Researcher: An arginine on one of the target's helices sits amid this site, met by both the heavy chain (HC) and light chain (LC) of an antibody Fv. The target is a two-component system response regulator from Enterobacteriaceae, possibly a single domain of it.

Its sequence is: MTHDNIDILVVDDDISHCTILQALLRGWGYNVALANSGRQALEQVRERVFDLVLCDVRMAEMDGIAR

The starting Fv is: VH: EVQLVESGGGLVQPGGSLRLSCAASGFTFNDYWLDWVRQAPGKGLEWVADVFLPNGNTIYNQRFKGRFTLSVDRSKNTLYLQMNSLRAEDTAVYYCARDDIDIRALDYWGQGTLVTVSS VL: DIQMTQSPSSLSASVGDRVTITCKASQDISFSVAWYQQKPGKAPKLLIYSASSLQTGVPSRFSGSGSGTDFTLTISSLQPEDFATYYCQQLYTNEATFGQGTKVEIK

The two are predicted to dock like this:
Amino acid sequence: MTHDNIDILVVDDDISHCTILQALLRGWGYNVALANSGRQALEQVRERVFDLVLCDVRMAEMDGIAR
Amino acid sequence: EVQLVESGGGLVQPGGSLRLSCAASGFTFNDYWLDWVRQAPGKGLEWVADVFLPNGNTIYNQRFKGRFTLSVDRSKNTLYLQMNSLRAEDTAVYYCARDDIDIRALDYWGQGTLVTVSS
Amino acid sequence: DIQMTQSPSSLSASVGDRVTITCKASQDISFSVAWYQQKPGKAPKLLIYSASSLQTGVPSRFSGSGSGTDFTLTISSLQPEDFATYYCQQLYTNEATFGQGTKVEIK
């Protein structure tokens, strides 16, 4: 058990994107769960509480959000 | 080419200490995780610990209860495993391996270094 | 805390046989499984990552499948150089865990 109790769910249908986000978030000390679909995400949320849910955010949409 | 070279293995008495080295080359050191994985003679693989090199964050297998500590010398692209309070069951080949962020798997392994803990 | 249970522990097969090795996780780990081959006296070699993706340079007779808790490594036509021990690894949780290994012997 880590001293960091932050649980994050990454929801993304792109396996590569999930893998990269998991790896980065794990490197920053977070506990990470993955879901490849909305249904899988709902099943995960029913079973445990997450502090943060990150949904698929495209690079173009991220640029727009930064405005 | 990617290379990982372990060294520092040898014979040590129970209760002793040993420091293993993993010298890395052929890739951008600070962009990856590096892992230690061990294998007792005739047994399977056991994950020991890793470090996220961009920030130095470390994660350990709880079985070792603080007996093992990672450290990094970035000027030498070298990962160290400090092993204290060694026991006979710590006898194993110790491998260094690279964890690739893009695939999340141990894609390159060193040749391993043998640690023998014996009275 | 995730256990990875491989089946079988060992098997004997002939050149040309289709070989299937399974790995069961003690909880849902999505696609976060890698497969490794290890020959005597050598370091492990990555074969499959993300349950089904073939690592560069690995022969196409190797394939992986599964998601959730049940994963399979398949060798479609066993070659003499394929006798080795095979390991699965979960990379879903912070403390990665290996299966106990499956030894493949050629008759």

Modeller: The structures and binding changes are all computed predictions, with nothing measured at the bench. Numbering runs sequentially along each chain, and residues without HC or LC belong to the target. That arginine, Arg26, forms a salt bridge with HC Asp50.

Researcher: The first round puts leucine in place of HC Phe52, which rests against Gly27. What happens?

Modeller: Predicted affinity decreases, so the starting design remains the current lead. No reliable pose emerges, but a flat ring may cover the backbone exposed at a glycine better than a branched side chain can.

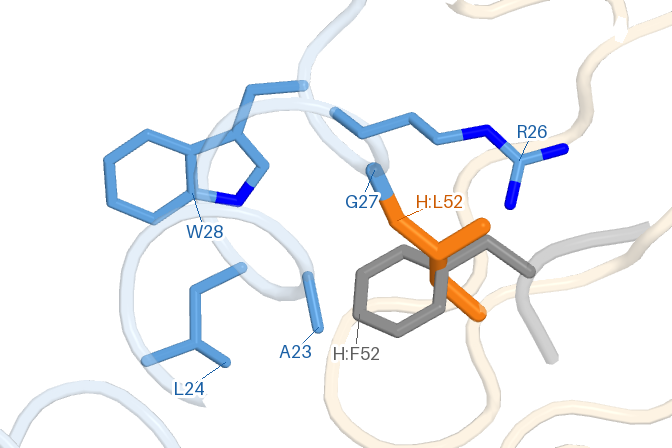
Leucine (orange) in place of HC Phe52 (gray), with target residues including Arg26, Gly27 and Trp28 in blue. These views use one predicted model apiece and draw its polar contacts as dashes; the text counts only contacts that most of the models share.

Researcher: LC Tyr92 lies against Ala33 and Leu34, and hydrogen bonds to Gln44, to the Leu34 backbone and, through its own backbone, to Gln22. What about valine in its place?

Modeller: It is predicted to be harmless but no better, so tyrosine stays. Valine keeps only the backbone bond. Meanwhile HC Arg104 shifts from Arg26 toward Ala23 and bonds to Gln22, which may compensate.

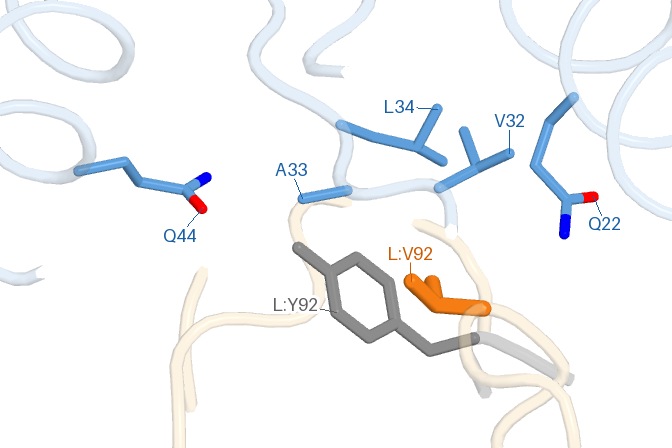
Valine in place of LC Tyr92, near Gln22, Ala33, Leu34 and Gln44.

Researcher: And glutamate in place of LC Asn94, which hydrogen bonds to Asn31 and uses its backbone to bond to Arg26?

Modeller: The calculation disfavors it, and it is dropped. The pose is too uncertain to show why, though a nearby arginine evidently does not guarantee that an acid will suit.

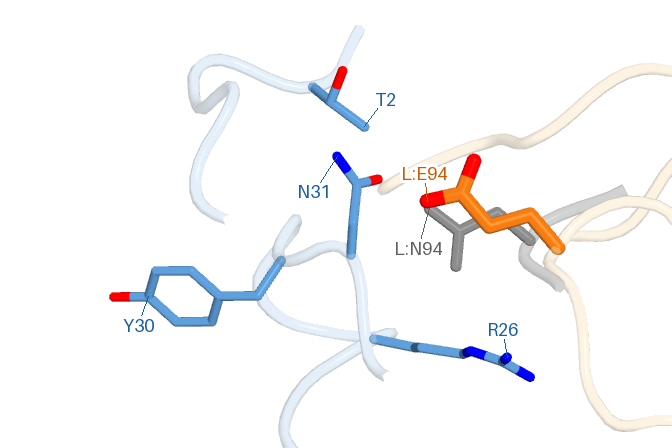
Glutamate in place of LC Asn94, near Arg26, Tyr30 and Asn31.

Researcher: In CDR-H3, HC Asp102 only grazes Thr19 and Ile20. How does arginine fare in its place?

Modeller: It is predicted to boost binding and enters the current lead. Arginine settles against Ile20, probably because its long aliphatic stem offers a nonpolar surface that the short aspartate lacks.

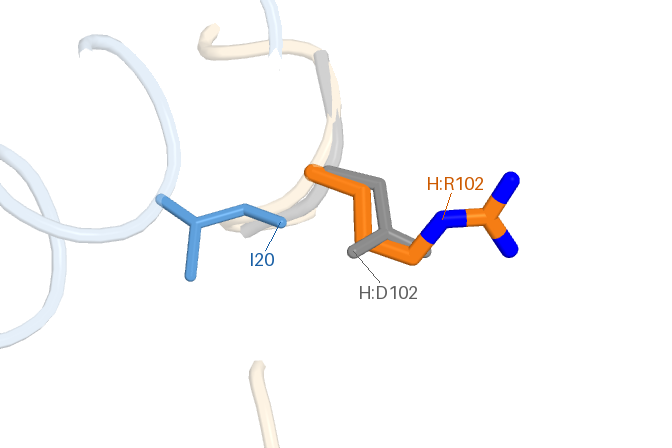
Arginine in place of HC Asp102, beside Ile20.

Researcher: What about tryptophan in place of LC Phe31, the CDR-L1 ring nestled among Ile15, Cys18, Leu34 and Asn36?

Modeller: Predicted affinity hardly moves, and phenylalanine stays. Tryptophan keeps those contacts and adds a hydrogen bond to Thr19. The smaller ring seems to cover this largely hydrophobic patch well enough already.

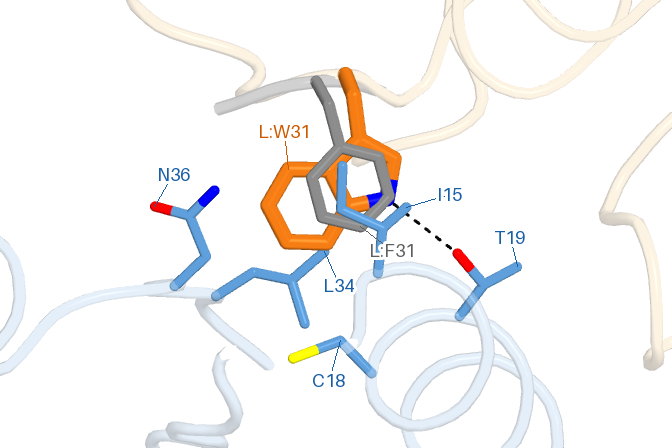
Tryptophan in place of LC Phe31, among Ile15, Cys18, Thr19, Leu34 and Asn36.

Researcher: In the current lead, LC Asn94 shows just its backbone bond to Arg26. What does glycine do in its place?

Modeller: The mutation is predicted to be harmless, without a gain, and is not kept. The bond survives, as it needs no side chain, and LC Ser30 comes against Leu34. Apparently this position can do without a side chain, yet cannot accept just any replacement, given the glutamate result.

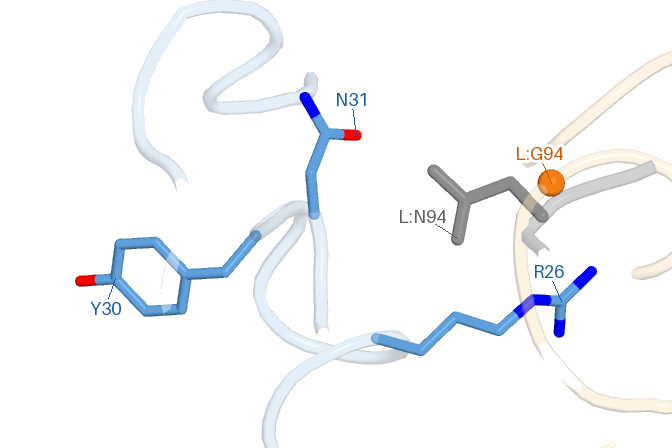
Glycine in place of LC Asn94, near Arg26, Tyr30 and Asn31.

Researcher: Further along CDR-L3, LC Ala96 has no lasting contact with the target. And serine in its place?

Modeller: Predicted affinity increases, so serine is carried forward. It makes no steady contact either, leaving the gain unexplained. An effect on the loop's shape is one possibility.

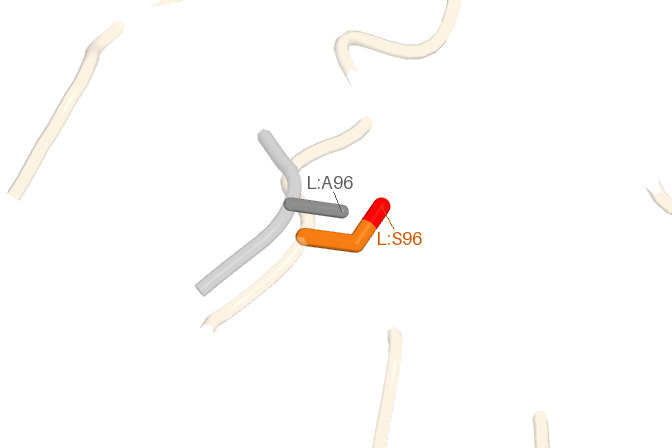
Serine in place of LC Ala96, with no target residue close enough to draw.

Researcher: This round has phenylalanine in place of HC Trp33, a CDR-H1 residue now leaning on Arg26 and Gly27. What follows?

Modeller: It is favored by the calculation and joins the current lead. Phenylalanine holds those contacts and also reaches Ala23, while HC Arg104 gains a hydrogen bond to Gln22. The smaller ring may let the helix seat more snugly.

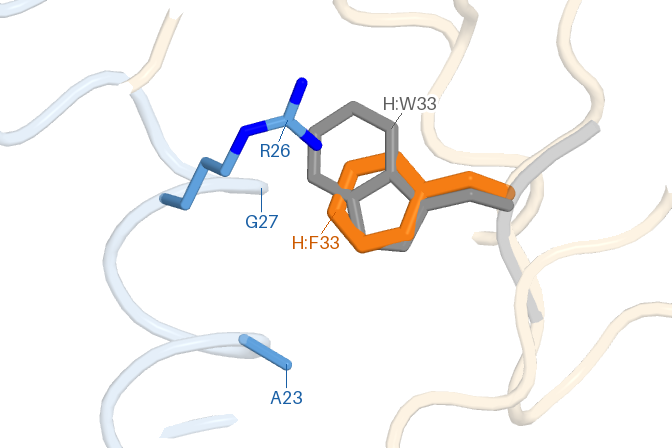
Phenylalanine in place of HC Trp33, beside Ala23, Arg26 and Gly27.

Researcher: What about aspartate in place of HC Phe52, the ring over Gly27?

Modeller: That is predicted to diminish binding sharply, so phenylalanine remains. There is no trustworthy pose to inspect. Losing the ring may hurt as it seems to with leucine, with the added cost of stripping water from a charge.

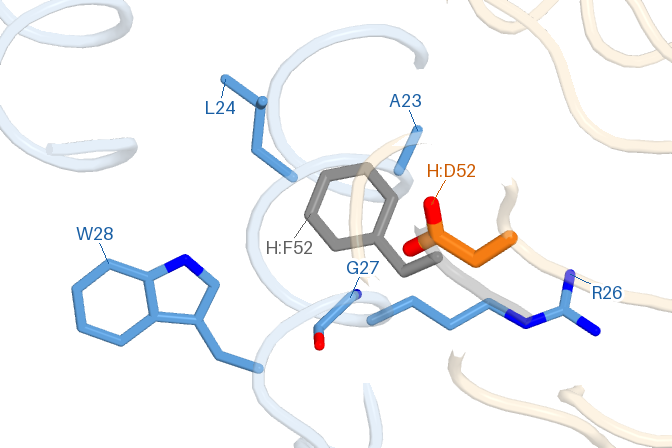
Aspartate in place of HC Phe52, near Arg26, Gly27 and Trp28.

Researcher: LC Tyr92 still touches Ala33 and Leu34, with its bonds to Gln22 and the Leu34 backbone. How does phenylalanine do in its place?

Modeller: Predicted affinity decreases, and the mutation is set aside. The packing and the Gln22 bond persist, but the bond to Leu34 goes with the hydroxyl. Valine loses that bond too, without penalty, in an earlier lead. Perhaps a large ring here pays only when its tip is anchored, or the differing backgrounds matter.

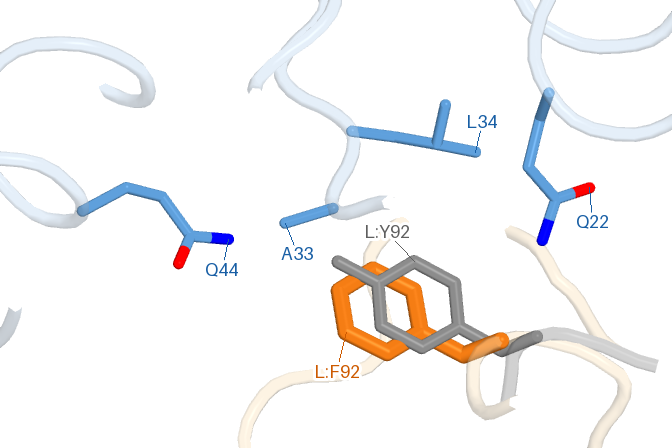
Phenylalanine in place of LC Tyr92, near Gln22, Ala33 and Leu34.

Researcher: And tyrosine in place of HC Ile59, which presses on Arg26 from CDR-H2?

Modeller: It is predicted to be harmful, so isoleucine stays. Tyrosine still touches Arg26 and adds hydrogen bonds to the backbones of Arg26, Gly27 and Gly29, so the contacts do not explain the loss. New bonds may fail to repay the cost of displacing water and fitting a larger group.

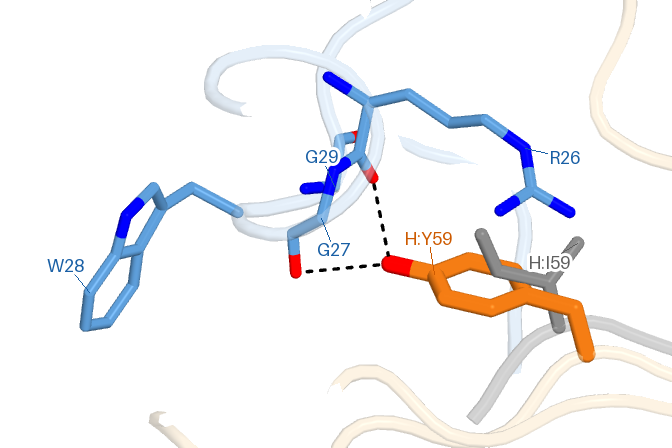
Tyrosine in place of HC Ile59, near Arg26, Gly27 and Gly29.

Researcher: HC Arg104 in CDR-H3 lies along Thr19 and Ala23 and bonds to Gln22, close to the like charge of Arg26. What does glycine do in its place?

Modeller: The calculation disfavors it, leaving the current lead unchanged. Glycine merely brushes Thr19, and the backbone bond from LC Leu91 to Gln22 disappears. The long side chain probably fills space and helps hold Gln22 in position.

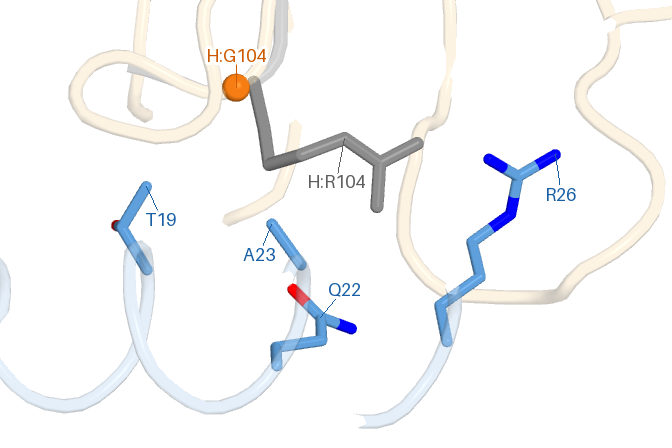
Glycine in place of HC Arg104, near Thr19, Gln22, Ala23 and Arg26.

Researcher: And tyrosine in place of HC Arg104, starting from those same contacts?

Modeller: Predicted binding is about level, so arginine is retained. Tyrosine lies against Gln22, Ala23 and Arg26 and hydrogen bonds to Arg26. Elsewhere, LC Ser32 bonds to Gln22 and LC Ser50 to Thr19, while HC Phe33 leaves Arg26 and LC Tyr92 loses its Gln22 bond. The gains and losses plausibly cancel.

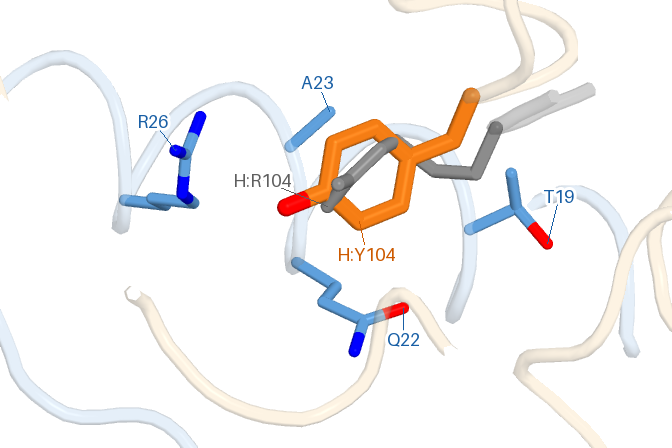
Tyrosine in place of HC Arg104, near Thr19, Gln22, Ala23 and Arg26.

Researcher: HC Asn57 in CDR-H2 hydrogen bonds to the backbones of Met1 and Gly27. What comes of arginine in its place?

Modeller: The calculation has no real preference, and asparagine stays. Arginine trades those bonds for a salt bridge with Asp4 and contact with Trp28 and Gly29, seemingly an even exchange.

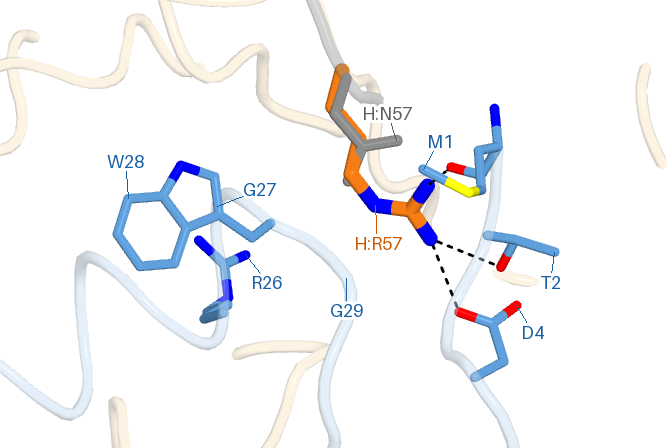
Arginine in place of HC Asn57, near Met1, Asp4, Gly27, Trp28 and Gly29.

Researcher: What about aspartate in place of HC Arg104, which contacts Thr19, Gln22 and Ala23 beside the positive Arg26?

Modeller: Predicted affinity decreases steeply, and the mutation is discarded. Aspartate touches Ala23 and forms a salt bridge with Arg26, and LC Ser32 gains a bond to Gln22. However, Arg26 loses HC Ile59 and the LC Asn94 backbone bond, while Gln22 loses the LC Leu91 bond. The new charge may draw Arg26 away from its partners, on top of the lost bulk that seems to hurt with glycine.

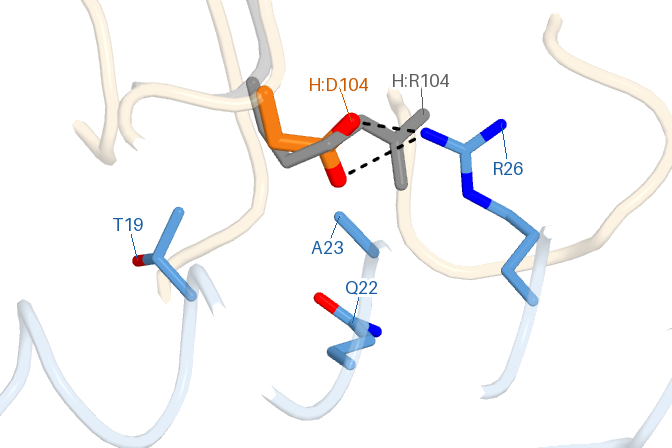
Aspartate in place of HC Arg104, near Thr19, Gln22, Ala23 and Arg26.

Researcher: Which design comes out best overall?

Modeller: The one with arginine in place of HC Asp102, serine in place of LC Ala96 and phenylalanine in place of HC Trp33. The calculation strongly favors it over the start, with moderate confidence in its interface.

Its sequence is: VH: EVQLVESGGGLVQPGGSLRLSCAASGFTFNDYFLDWVRQAPGKGLEWVADVFLPNGNTIYNQRFKGRFTLSVDRSKNTLYLQMNSLRAEDTAVYYCARDDIRIRALDYWGQGTLVTVSS VL: DIQMTQSPSSLSASVGDRVTITCKASQDISFSVAWYQQKPGKAPKLLIYSASSLQTGVPSRFSGSGSGTDFTLTISSLQPEDFATYYCQQLYTNESTFGQGTKVEIK

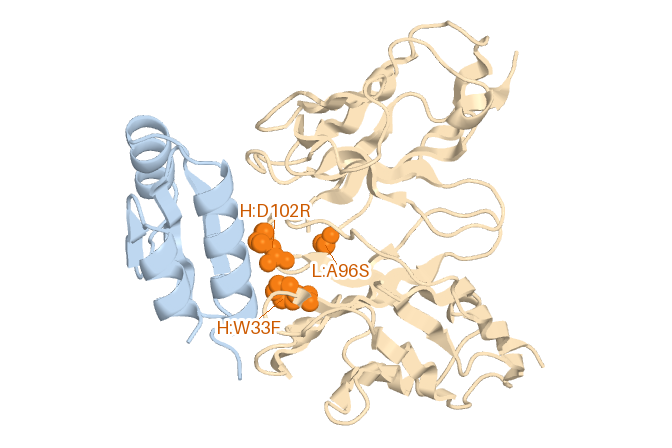
The final complex, with the target pale blue, the binder pale orange and the mutated side chains as orange spheres.

Researcher: So what does this target want from a binder?

Modeller: The predictions favor close cover of the helix from Thr19 to Gly27. That means phenylalanines at HC 33 and HC 52 over Gly27, a long side chain at HC 102 reaching Ile20, and bulk at HC 104, whether arginine or tyrosine. They favor keeping Arg26 among HC Asp50, HC Ile59 and the LC Asn94 backbone, and Gln22 bonded to the LC Leu91 backbone.

On the light chain, either ring tried at LC 31 suits the patch around Leu34, tyrosine or valine serves at LC 92, and serine is preferred at LC 96 despite making no steady contact. The predictions argue against leucine at HC 52, tyrosine at HC 59, glycine at HC 104, phenylalanine at LC 92 and glutamate at LC 94. They weigh most heavily against aspartate at HC 52 or HC 104, even where it pairs with Arg26.